# Side-chain swaps in a minibinder against a bacterial extracellular solute-binding protein

The target is a bacterial extracellular solute-binding protein: MKSLRSVAVAAALLAACSQPSAPQGPAEVQLSTDLNPGMVDAALTMIARSGGPRGERIAGMHAGVSALPGAAGAPVPGAEQTPKPAESGDVRWDSEPFGAIAAAARGELLPAPQTGSDVPPLWRDPGGTWVAVGGRAVVLLVATDELGEHGAPVRFTALTEPWLKGRVAVPSPTGGMALAHFAALYAAWGPERMEAWLKQLKANEPQLYPNDDQVRQAVVSGRAIVGMVASDEAAKAAASAAHVLPVYPNQKSIGTFVWPTALSIAKSTRNPEAARKLAERLADRNTEQLLVARVPGYLPLRNDIPVPPGVRSAANLVVVSVDPARIVSEIGQRKAALAAWAESIPKPLPTGTQAQTR

The starting minibinder is: MKIITRKGVYGIRIKSTEEVNKETGEVKYTYTITPLTEEELAEIDDEKDEEFADKLIDNLDFDPADYNGETEVEDD

Predicted structure:
Amino acid sequence: MKSLRSVAVAAALLAACSQPSAPQGPAEVQLSTDLNPGMVDAALTMIARSGGPRGERIAGMHAGVSALPGAAGAPVPGAEQTPKPAESGDVRWDSEPFGAIAAAARGELLPAPQTGSDVPPLWRDPGGTWVAVGGRAVVLLVATDELGEHGAPVRFTALTEPWLKGRVAVPSPTGGMALAHFAALYAAWGPERMEAWLKQLKANEPQLYPNDDQVRQAVVSGRAIVGMVASDEAAKAAASAAHVLPVYPNQKSIGTFVWPTALSIAKSTRNPEAARKLAERLADRNTEQLLVARVPGYLPLRNDIPVPPGVRSAANLVVVSVDPARIVSEIGQRKAALAAWAESIPKPLPTGTQAQTR
Amino acid sequence: MKIITRKGVYGIRIKSTEEVNKETGEVKYTYTITPLTEEELAEIDDEKDEEFADKLIDNLDFDPADYNGETEVEDD
């Protein structure tokens, strides 16, 4: 009963006030992401619920909501070029910002300067083409029951210490966040120091894994004493295993790398009004606050989002300050060499899954 | 590729697809968000929507396909 009457009233009001024409193309908005589905579902559900009964404000994305003023911010040379259809989706929500930064440089993103305009400048594009929705840090997950007489490693240079030989787990730097992180070390340390570290790390017989999940498993099982992972994967491990501890590295030096999750709008979107509305809601403070509350190890990048005592945030960490455009450049320059370095390292033996792989 | 189709919450329909790169293990998701039709809006149960929303918001490991959807896997 409740749904029928509510729908009838809402439909009548929309029909009286909206354009008379039928839908004039896809009534849909696509969101592309490499983020965890639970996070995305929670965010989309909260956005829909906050539209009041029936979520009519989100449904209004279809109904010809007035376009936001277009690129009122700084012009991007070539912004009016027809972008190539390179990526599916109208809105992108990426686990790291470097794809969006590269796409902005190619003129492939639609400026939306009102979207997340209260996000600190460090965590958004000056031209309004992308914005953070919180982030994750690159941390060390440490097996505390394997330390013996040693303290937990607290910096990336500690990964080459002889007592850790054969017991360091690292995601292979051949793509994704792992490639971005190694490229960021190139930018922060310079090529000479980074290449020396890579040589020393290789000599320390590291375990390279294709993803953070396998790095986490190697540490939890004790095959590795320390693993380099995203802060949310580390917190997931610590929530289910008392013997592991997330460590935010380099706090007395360059700081910890923090990767914003980046929200952007494809210039090629066929529904820019709906894409902007979705992006505005995803970039809203309430969405970031939800993710921080529900995802252990997710970091607020807005300064006014509270965290529980003892929880790390960008405001209470020393964060690496490296030009993101430099990191994009290092990704391009170093990808082939990092792939060759990774290939030169023997693959780890199968774990408890050895019986499963037979 | 994994395709999860579910009915909407609060007047929207959500279809998600999961694409896994078998060589790298990288996963990509595409969410297609559409308004419900007038017929679909007429069939909404507000109590079920609130219950489903609570599960989605409160439990990040909750799979919406297990509650109100279907899952298929395509080799592509």
């Amino acid at each position: 009963m409740k749904s029928l009457r509510s729908v009838a009233v809402a439909a009548a009001l929309l029909a009286a006030c909206s354009q008379p024409s039928a839908p004039q193309g896809p009534a849909e908005v696509q969101l592309s992401t490499d983020l965890n589905p639970g996070m995305v579902d929670a965010a989309l559900t909260m956005i829909a619920r906050s539209g009041g009964p029936r979520g009519e404000r989100i449904a209004g994305m279809h109904a010809g909501v007035s376009a936001l003023p277009g690129a009122a911010g700084a012009p991007v040379p070539g912004a009016e070029q027809t972008p190539k259809p390179a990526e599916s989706g109208d809105v992108r929500w990426d686990s790291e910002p470097f794809g969006a930064i590269a796409a902005a440089a190619r003129g492939e993103l639609l400026p939306a300067p009102q979207t997340g305009s209260d996000v600190p400048p460090l965590w958004r594009d000056p031209g309004g083409t992308w914005v953070a929705v919180g982030g994750r840090a690159v941390v060390l997950l440490v097996a505390t029951d394997e330390l013996g007489e040693h303290g937990a490693p607290v910096r990336f240079t500690a990964l080459t210490e002889p007592w850790l030989k054969g017991r360091v787990a690292v995601p292979s730097p051949t793509g994704g966040m792992a490639l971005a992180h190694f490229a960021a070390l190139y930018a922060a340390w310079g090529p000479e120091r980074m290449e020396a570290w890579l040589k020393q790390l290789k000599a320390n017989e590291p375990q390279l894994y294709p993803n953070d999940d396998q790095v986490r498993q190697a540490v939890v099982s004790g095959r590795a004493i320390v693993g380099m992972v995203a802060s949310d994967e580390a917190a997931k491990a610590a929530a289910s295993a008392a013997h592991v501890l997330p460590v935010y590295p380099n706090q007395k030096s360059i700081g910890t790398f923090v990767w914003p999750t980046a929200l952007s709008i494809a210039k090629s979107t066929r529904n820019p009004e709906a894409a902007r509305k979705l992006a505005e809601r995803l970039a809203d403070r309430n969405t970031e606050q939800l993710l921080v509350a529900r995802v252990p190890g997710y970091l607020p990048l807005r300064n006014d989002i509270p965290v529980p005592p003892g929880v790390r945030s960008a405001a209470n960490l020393v964060v690496v300050s490296v030009d993101p455009a430099r990191i994009v450049s290092e990704i391009g320059q170093r990808k082939a060499a990092l792939a060759a370095w990774a290939e030169s390292i023997p693959k780890p033996l199968p774990t408890g899954t050895q019986a499963q792989t037979r | 590729m994994k395709i999860i189709t579910r009915k909407g919450v609060y007047g929207i329909r959500i279809k998600s697809t999961e694409e896994v790169n078998k060589e790298t293990g990288e996963v990509k998701y595409t969410y297609t968000i559409t308004p419900l039709t007038e017929e679909e809006l007429a069939e909404i149960d507000d109590e079920k929507d609130e219950e489903f929303a609570d599960k989605l918001i409160d439990n990040l490991d909750f799979d919406p396909a297990d509650y109100n959807g279907e899952t298929e896997v395509e080799d592509d």

All structures and outcomes described here come from computational prediction, and none from measurement.

Trial 1. Asp54→Trp, in the binder's second helix, scores level with the starting design, which remains the incumbent. The aspartate's salt bridge to target Arg49 gives way to tryptophan packing against the same residue. The pose shifts and neighbouring contacts rearrange, so the exchange appears to cost about what it gains.

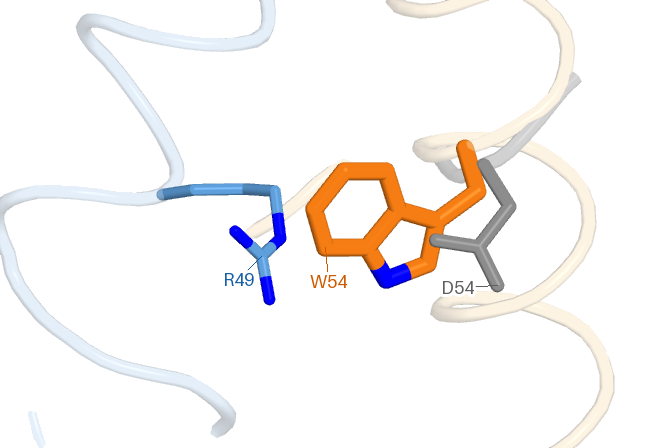
Asp54→Trp beside target Arg49, with the old side chain in gray, the new one in orange and the target in blue. Here and below, any dashes link polar atoms that lie close in one sampled model; the description keeps to bonds found in a majority of the models.

Trial 2. Ile44→Glu, in a binder loop, leaves predicted binding about the same and is not kept. The isoleucine has no stable partner, whereas the glutamate forms a salt bridge with target Arg54. Such a pair may only just repay the cost of taking its charges out of water.

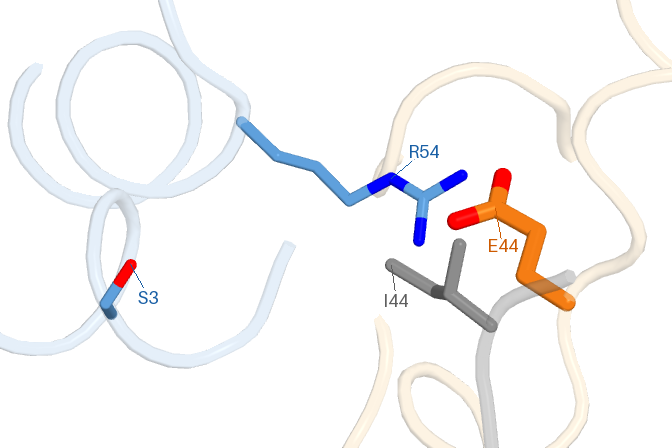
Ile44→Glu with target Ser3 and Arg54.

Trial 3. Thr30→Ile is predicted to strengthen binding, and this design becomes the incumbent. The position lies in the binder's third strand, which pairs backbone to backbone with a target strand, and its packing moves from target Gln30 to Ser32. Isoleucine retains the branching that suits strands while adding nonpolar surface, which may improve the fit.

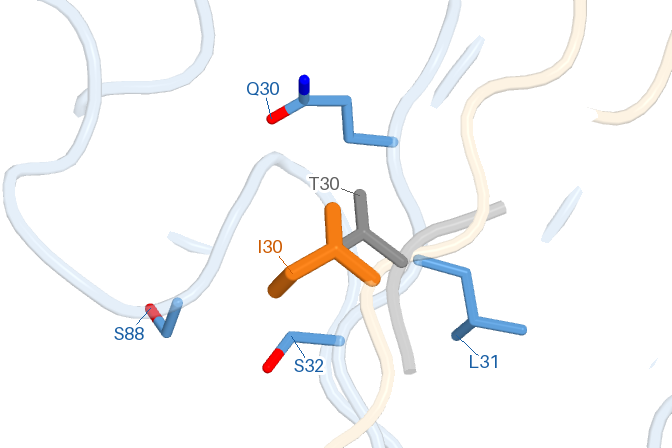
Thr30→Ile with target Gln30, Leu31, Ser32 and Ser88.

Trial 4. Lys7→Phe in the first strand and Asp58→Asn in the second helix together give a better predicted binder, and both are carried forward. Unlike the lysine, Phe7 rests against target Asp41, which loses its salt bridge to binder Arg6. Asn58 holds target Arg294 by a hydrogen bond in place of a salt bridge. Neither swap can be credited separately.

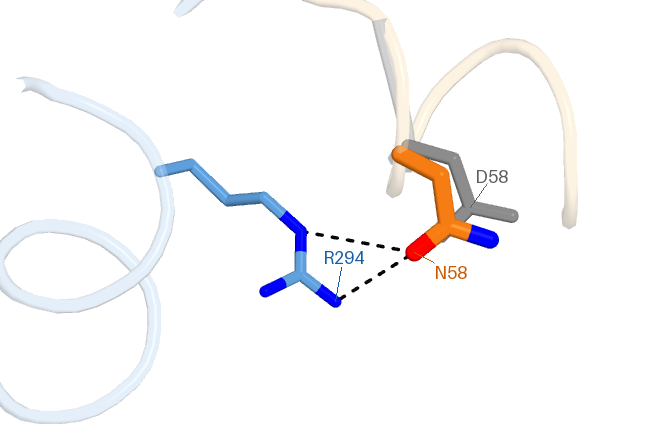
Asp58→Asn beside target Arg294.

Trial 5. Ser16→Tyr, in the second strand, makes no clear difference to the score and is set aside. The larger side chain reaches target Pro37, where serine has no lasting contact. Binder Thr32 meanwhile loses its packing and hydrogen bond with target Gln30, a possible offset.

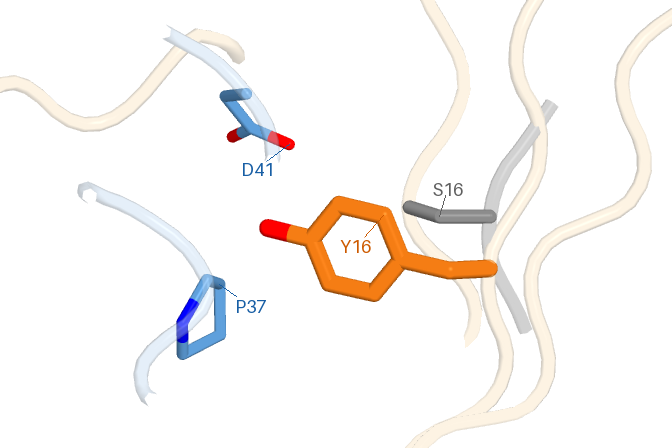
Ser16→Tyr with target Pro37 and Asp41.

Trial 6. With Ile33→Met in the third strand, the design is expected to bind about as well as the incumbent, which stands. Methionine keeps the contact with target Leu44 and reaches Leu278, but the packing and backbone hydrogen bond with target Val29 disappear. Extra reach seems to be traded against strand pairing.

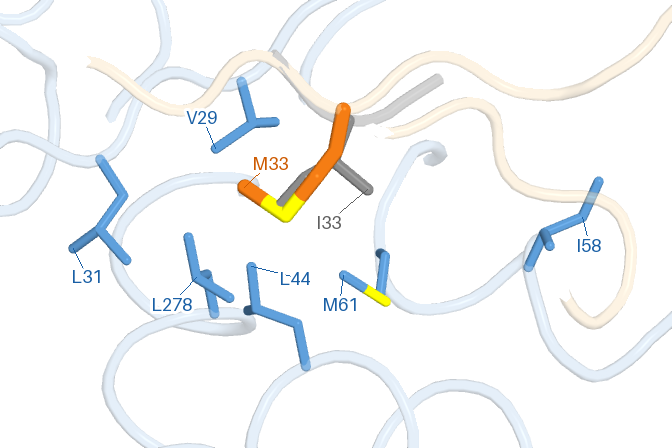
Ile33→Met among target residues including Val29, Leu44 and Leu278.

Trial 7. The loop swap Tyr10→Leu scores above the incumbent and is adopted. Leucine still lies against target Ala48 and Arg49, although it gives up tyrosine's contact with Thr45 and hydrogen bond to Arg49. Binder Glu50 gains a backbone hydrogen bond with that arginine, suggesting that the smaller residue lets its neighbours settle more favorably.

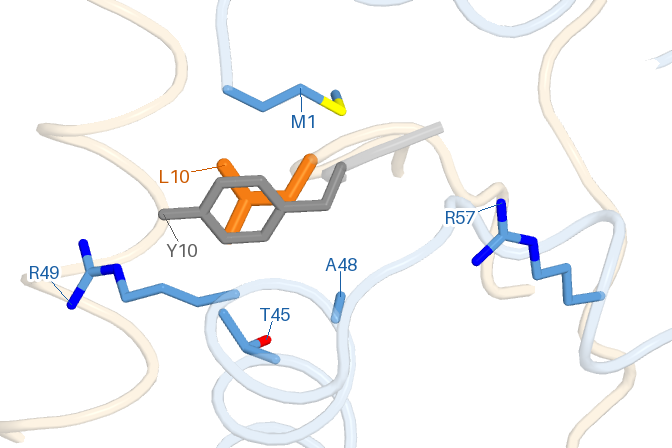
Tyr10→Leu near target Thr45, Ala48 and Arg49.

Trial 8. Ile57→Leu, in the second helix, is neutral for predicted binding, so isoleucine stays. Both isomers touch target Thr45 and Met46 and make a backbone hydrogen bond to Arg294. Leucine adds target Ala42, Arg49 and Leu290, but binder Val9 and Thr34 lose packing. A wider set of neighbours need not mean a better fit.

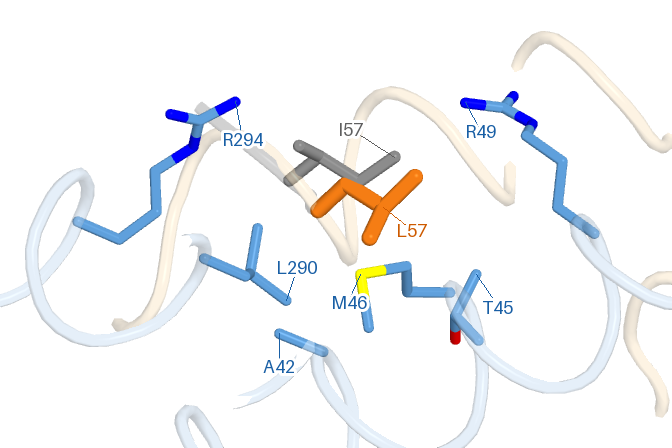
Ile57→Leu with target Ala42, Thr45, Met46, Arg49, Leu290 and Arg294.

Trial 9. Tyr31→Gln, in the third strand, is predicted to weaken binding greatly and is rejected. Tyrosine nestles against target Leu31, Thr33, Val40 and Leu44, and hydrogen-bonds to Asp41 and the backbone of Pro37. Glutamine preserves the strand pairing and the Asp41 bond, but loses the Pro37 bond and packs only against Val40. The broad ring probably fills a space between target strand and helix that a slender amide cannot.

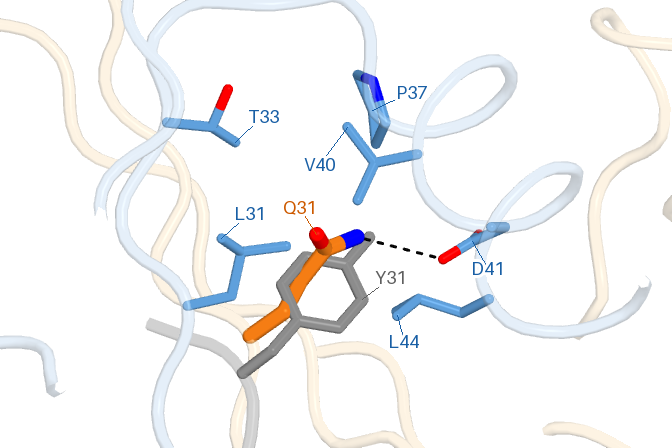
Tyr31→Gln with target Leu31, Thr33, Pro37, Val40, Asp41 and Leu44.

Trial 10. Ser16→Tyr, now made on the incumbent carrying Leu10, again scores about even and is dropped. Tyrosine meets target Pro37 as before, this time with nothing lost elsewhere. The simplest reading of both trials is that this contact contributes little.

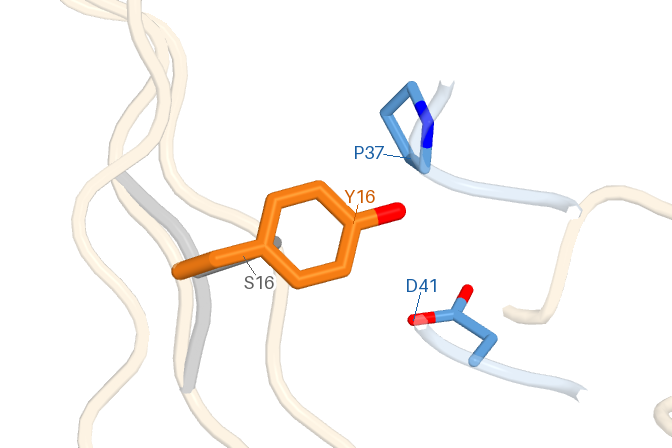
Ser16→Tyr near target Pro37 and Asp41, with the old binder superposed on the new pose.

Trial 11. Glu50→Gln, in the second helix, yields a comparable predicted binder, and glutamate is retained. The salt bridge to target Arg49 becomes a neutral hydrogen bond, while the backbone bond persists. The charge here seems dispensable, perhaps because binder Asp54 also pairs with this arginine.

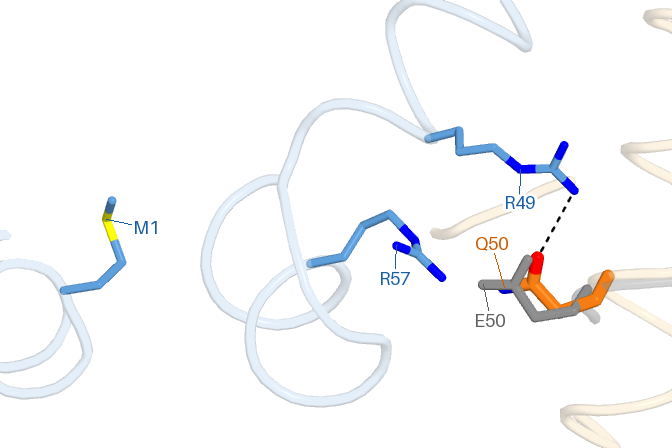
Glu50→Gln with target Met1, Arg49 and Arg57.

Trial 12. Glu38→Pro, in the first helix, scores neither clearly above nor below the incumbent and is not taken up. Neither residue engages the target consistently. Contacts appear elsewhere, from binder Glu26 to target Gly175 and Gly176 and from binder Asp46 to target Arg54, without evident benefit.

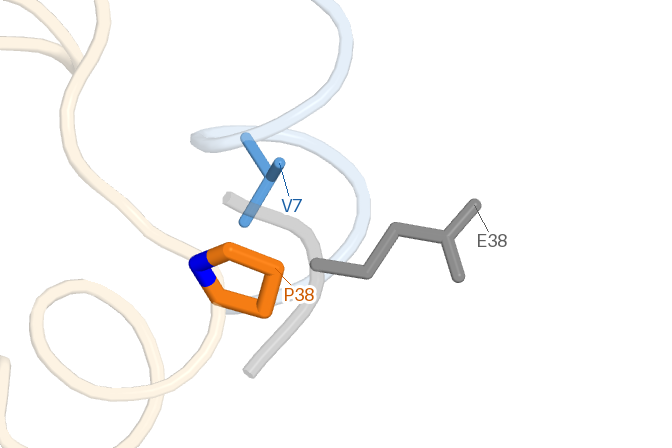
Glu38→Pro with target Val7.

Trial 13. Phe62→Ala in a loop and Thr71→Ser in the fourth strand leave expected binding essentially unchanged, and the incumbent stands. Neither position has a stable target contact before or after, which may explain why trimming both is tolerated.

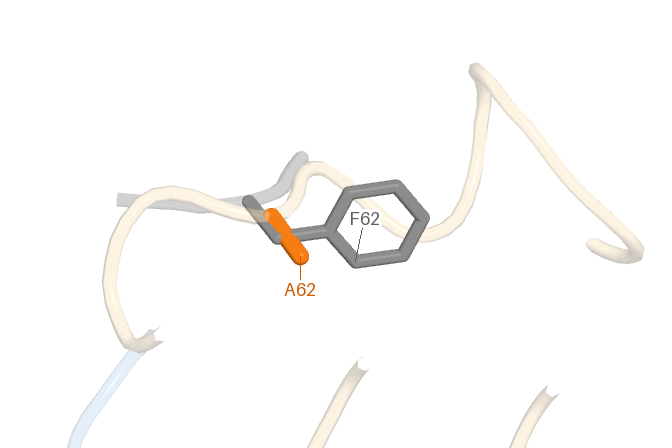
Phe62→Ala, with no target residue near enough to draw.

Trial 14. Val9→Asn, in the first strand, gives a far poorer predicted binder and is discarded. Valine sits against target Thr45, whereas asparagine finds no steady partner. Binder Leu10 picks up Thr45, but binder Tyr31 loses its packing with target Leu31. A polar residue less suited to strands may disturb the sheet's seating well beyond its own position.

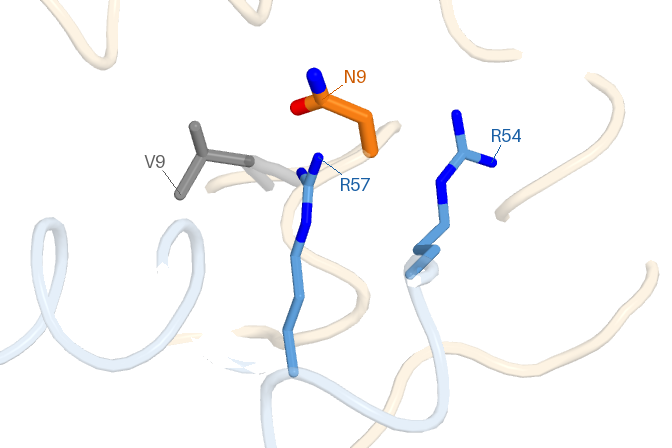
Val9→Asn with target Arg54 and Arg57, the old binder overlaid on the new pose.

Trial 15. Gly11→Asp in a loop, combined with Ile30→Thr in the third strand, is expected to make a much weaker binder, and neither is kept. Glycine grazes target Gly55, while aspartate only brushes Ala48, Arg57 and His62. Binder position 30 returns from target Ser32 to Gln30, and binder Tyr31 again loses its packing with target Leu31. Reversing trial 3 probably contributes, and the loop may need glycine's flexibility, but the two effects cannot be apportioned.

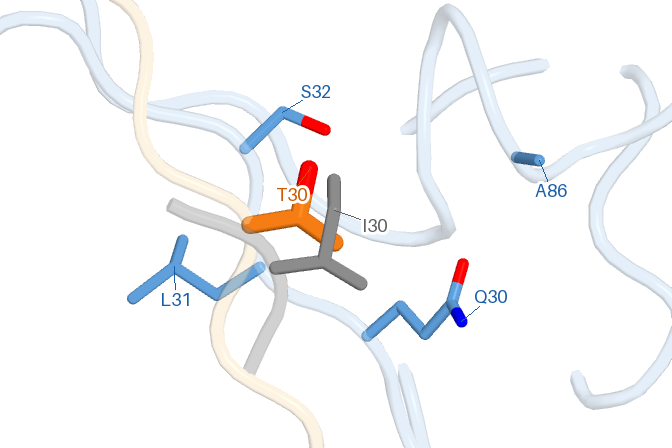
Ile30→Thr with target Gln30, Leu31, Ser32 and Ala86.

The best design is the incumbent from trial 7, carrying Lys7→Phe, Tyr10→Leu, Thr30→Ile and Asp58→Asn. It scores far above the start, and its interface is confidently predicted.

Its sequence is: MKIITRFGVLGIRIKSTEEVNKETGEVKYIYTITPLTEEELAEIDDEKDEEFADKLINNLDFDPADYNGETEVEDD

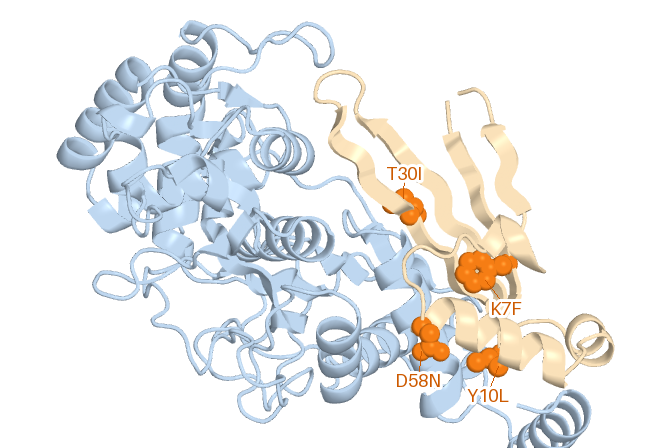
The final complex, with the target in pale blue, the binder in pale orange and the changed side chains as orange spheres.

Against this target, the predictions favor a binder strand, residues 29 to 33, paired with the target strand from Val29 to Thr33. Binder position 31 does best with tyrosine, whose ring spans target Leu31, Val40 and Leu44, and position 30 prefers isoleucine to threonine. Compact nonpolar residues, Val9 and Leu10, suit the target helix at Thr45, Ala48 and Arg49. Binder position 57 accepts isoleucine or leucine against target Thr45 and Met46, while Phe7 and Asn58 are supported only as a pair.

Individual salt bridges to target Arg49 appear replaceable, and extra contacts from binder positions 16 and 44 bring no predicted gain. The predictions disfavor small polar amides at binder positions 9 and 31, and Asp11 combined with Thr30. All three large losses share the disappearance of packing between binder Tyr31 and target Leu31, which suggests that this contact is especially worth preserving.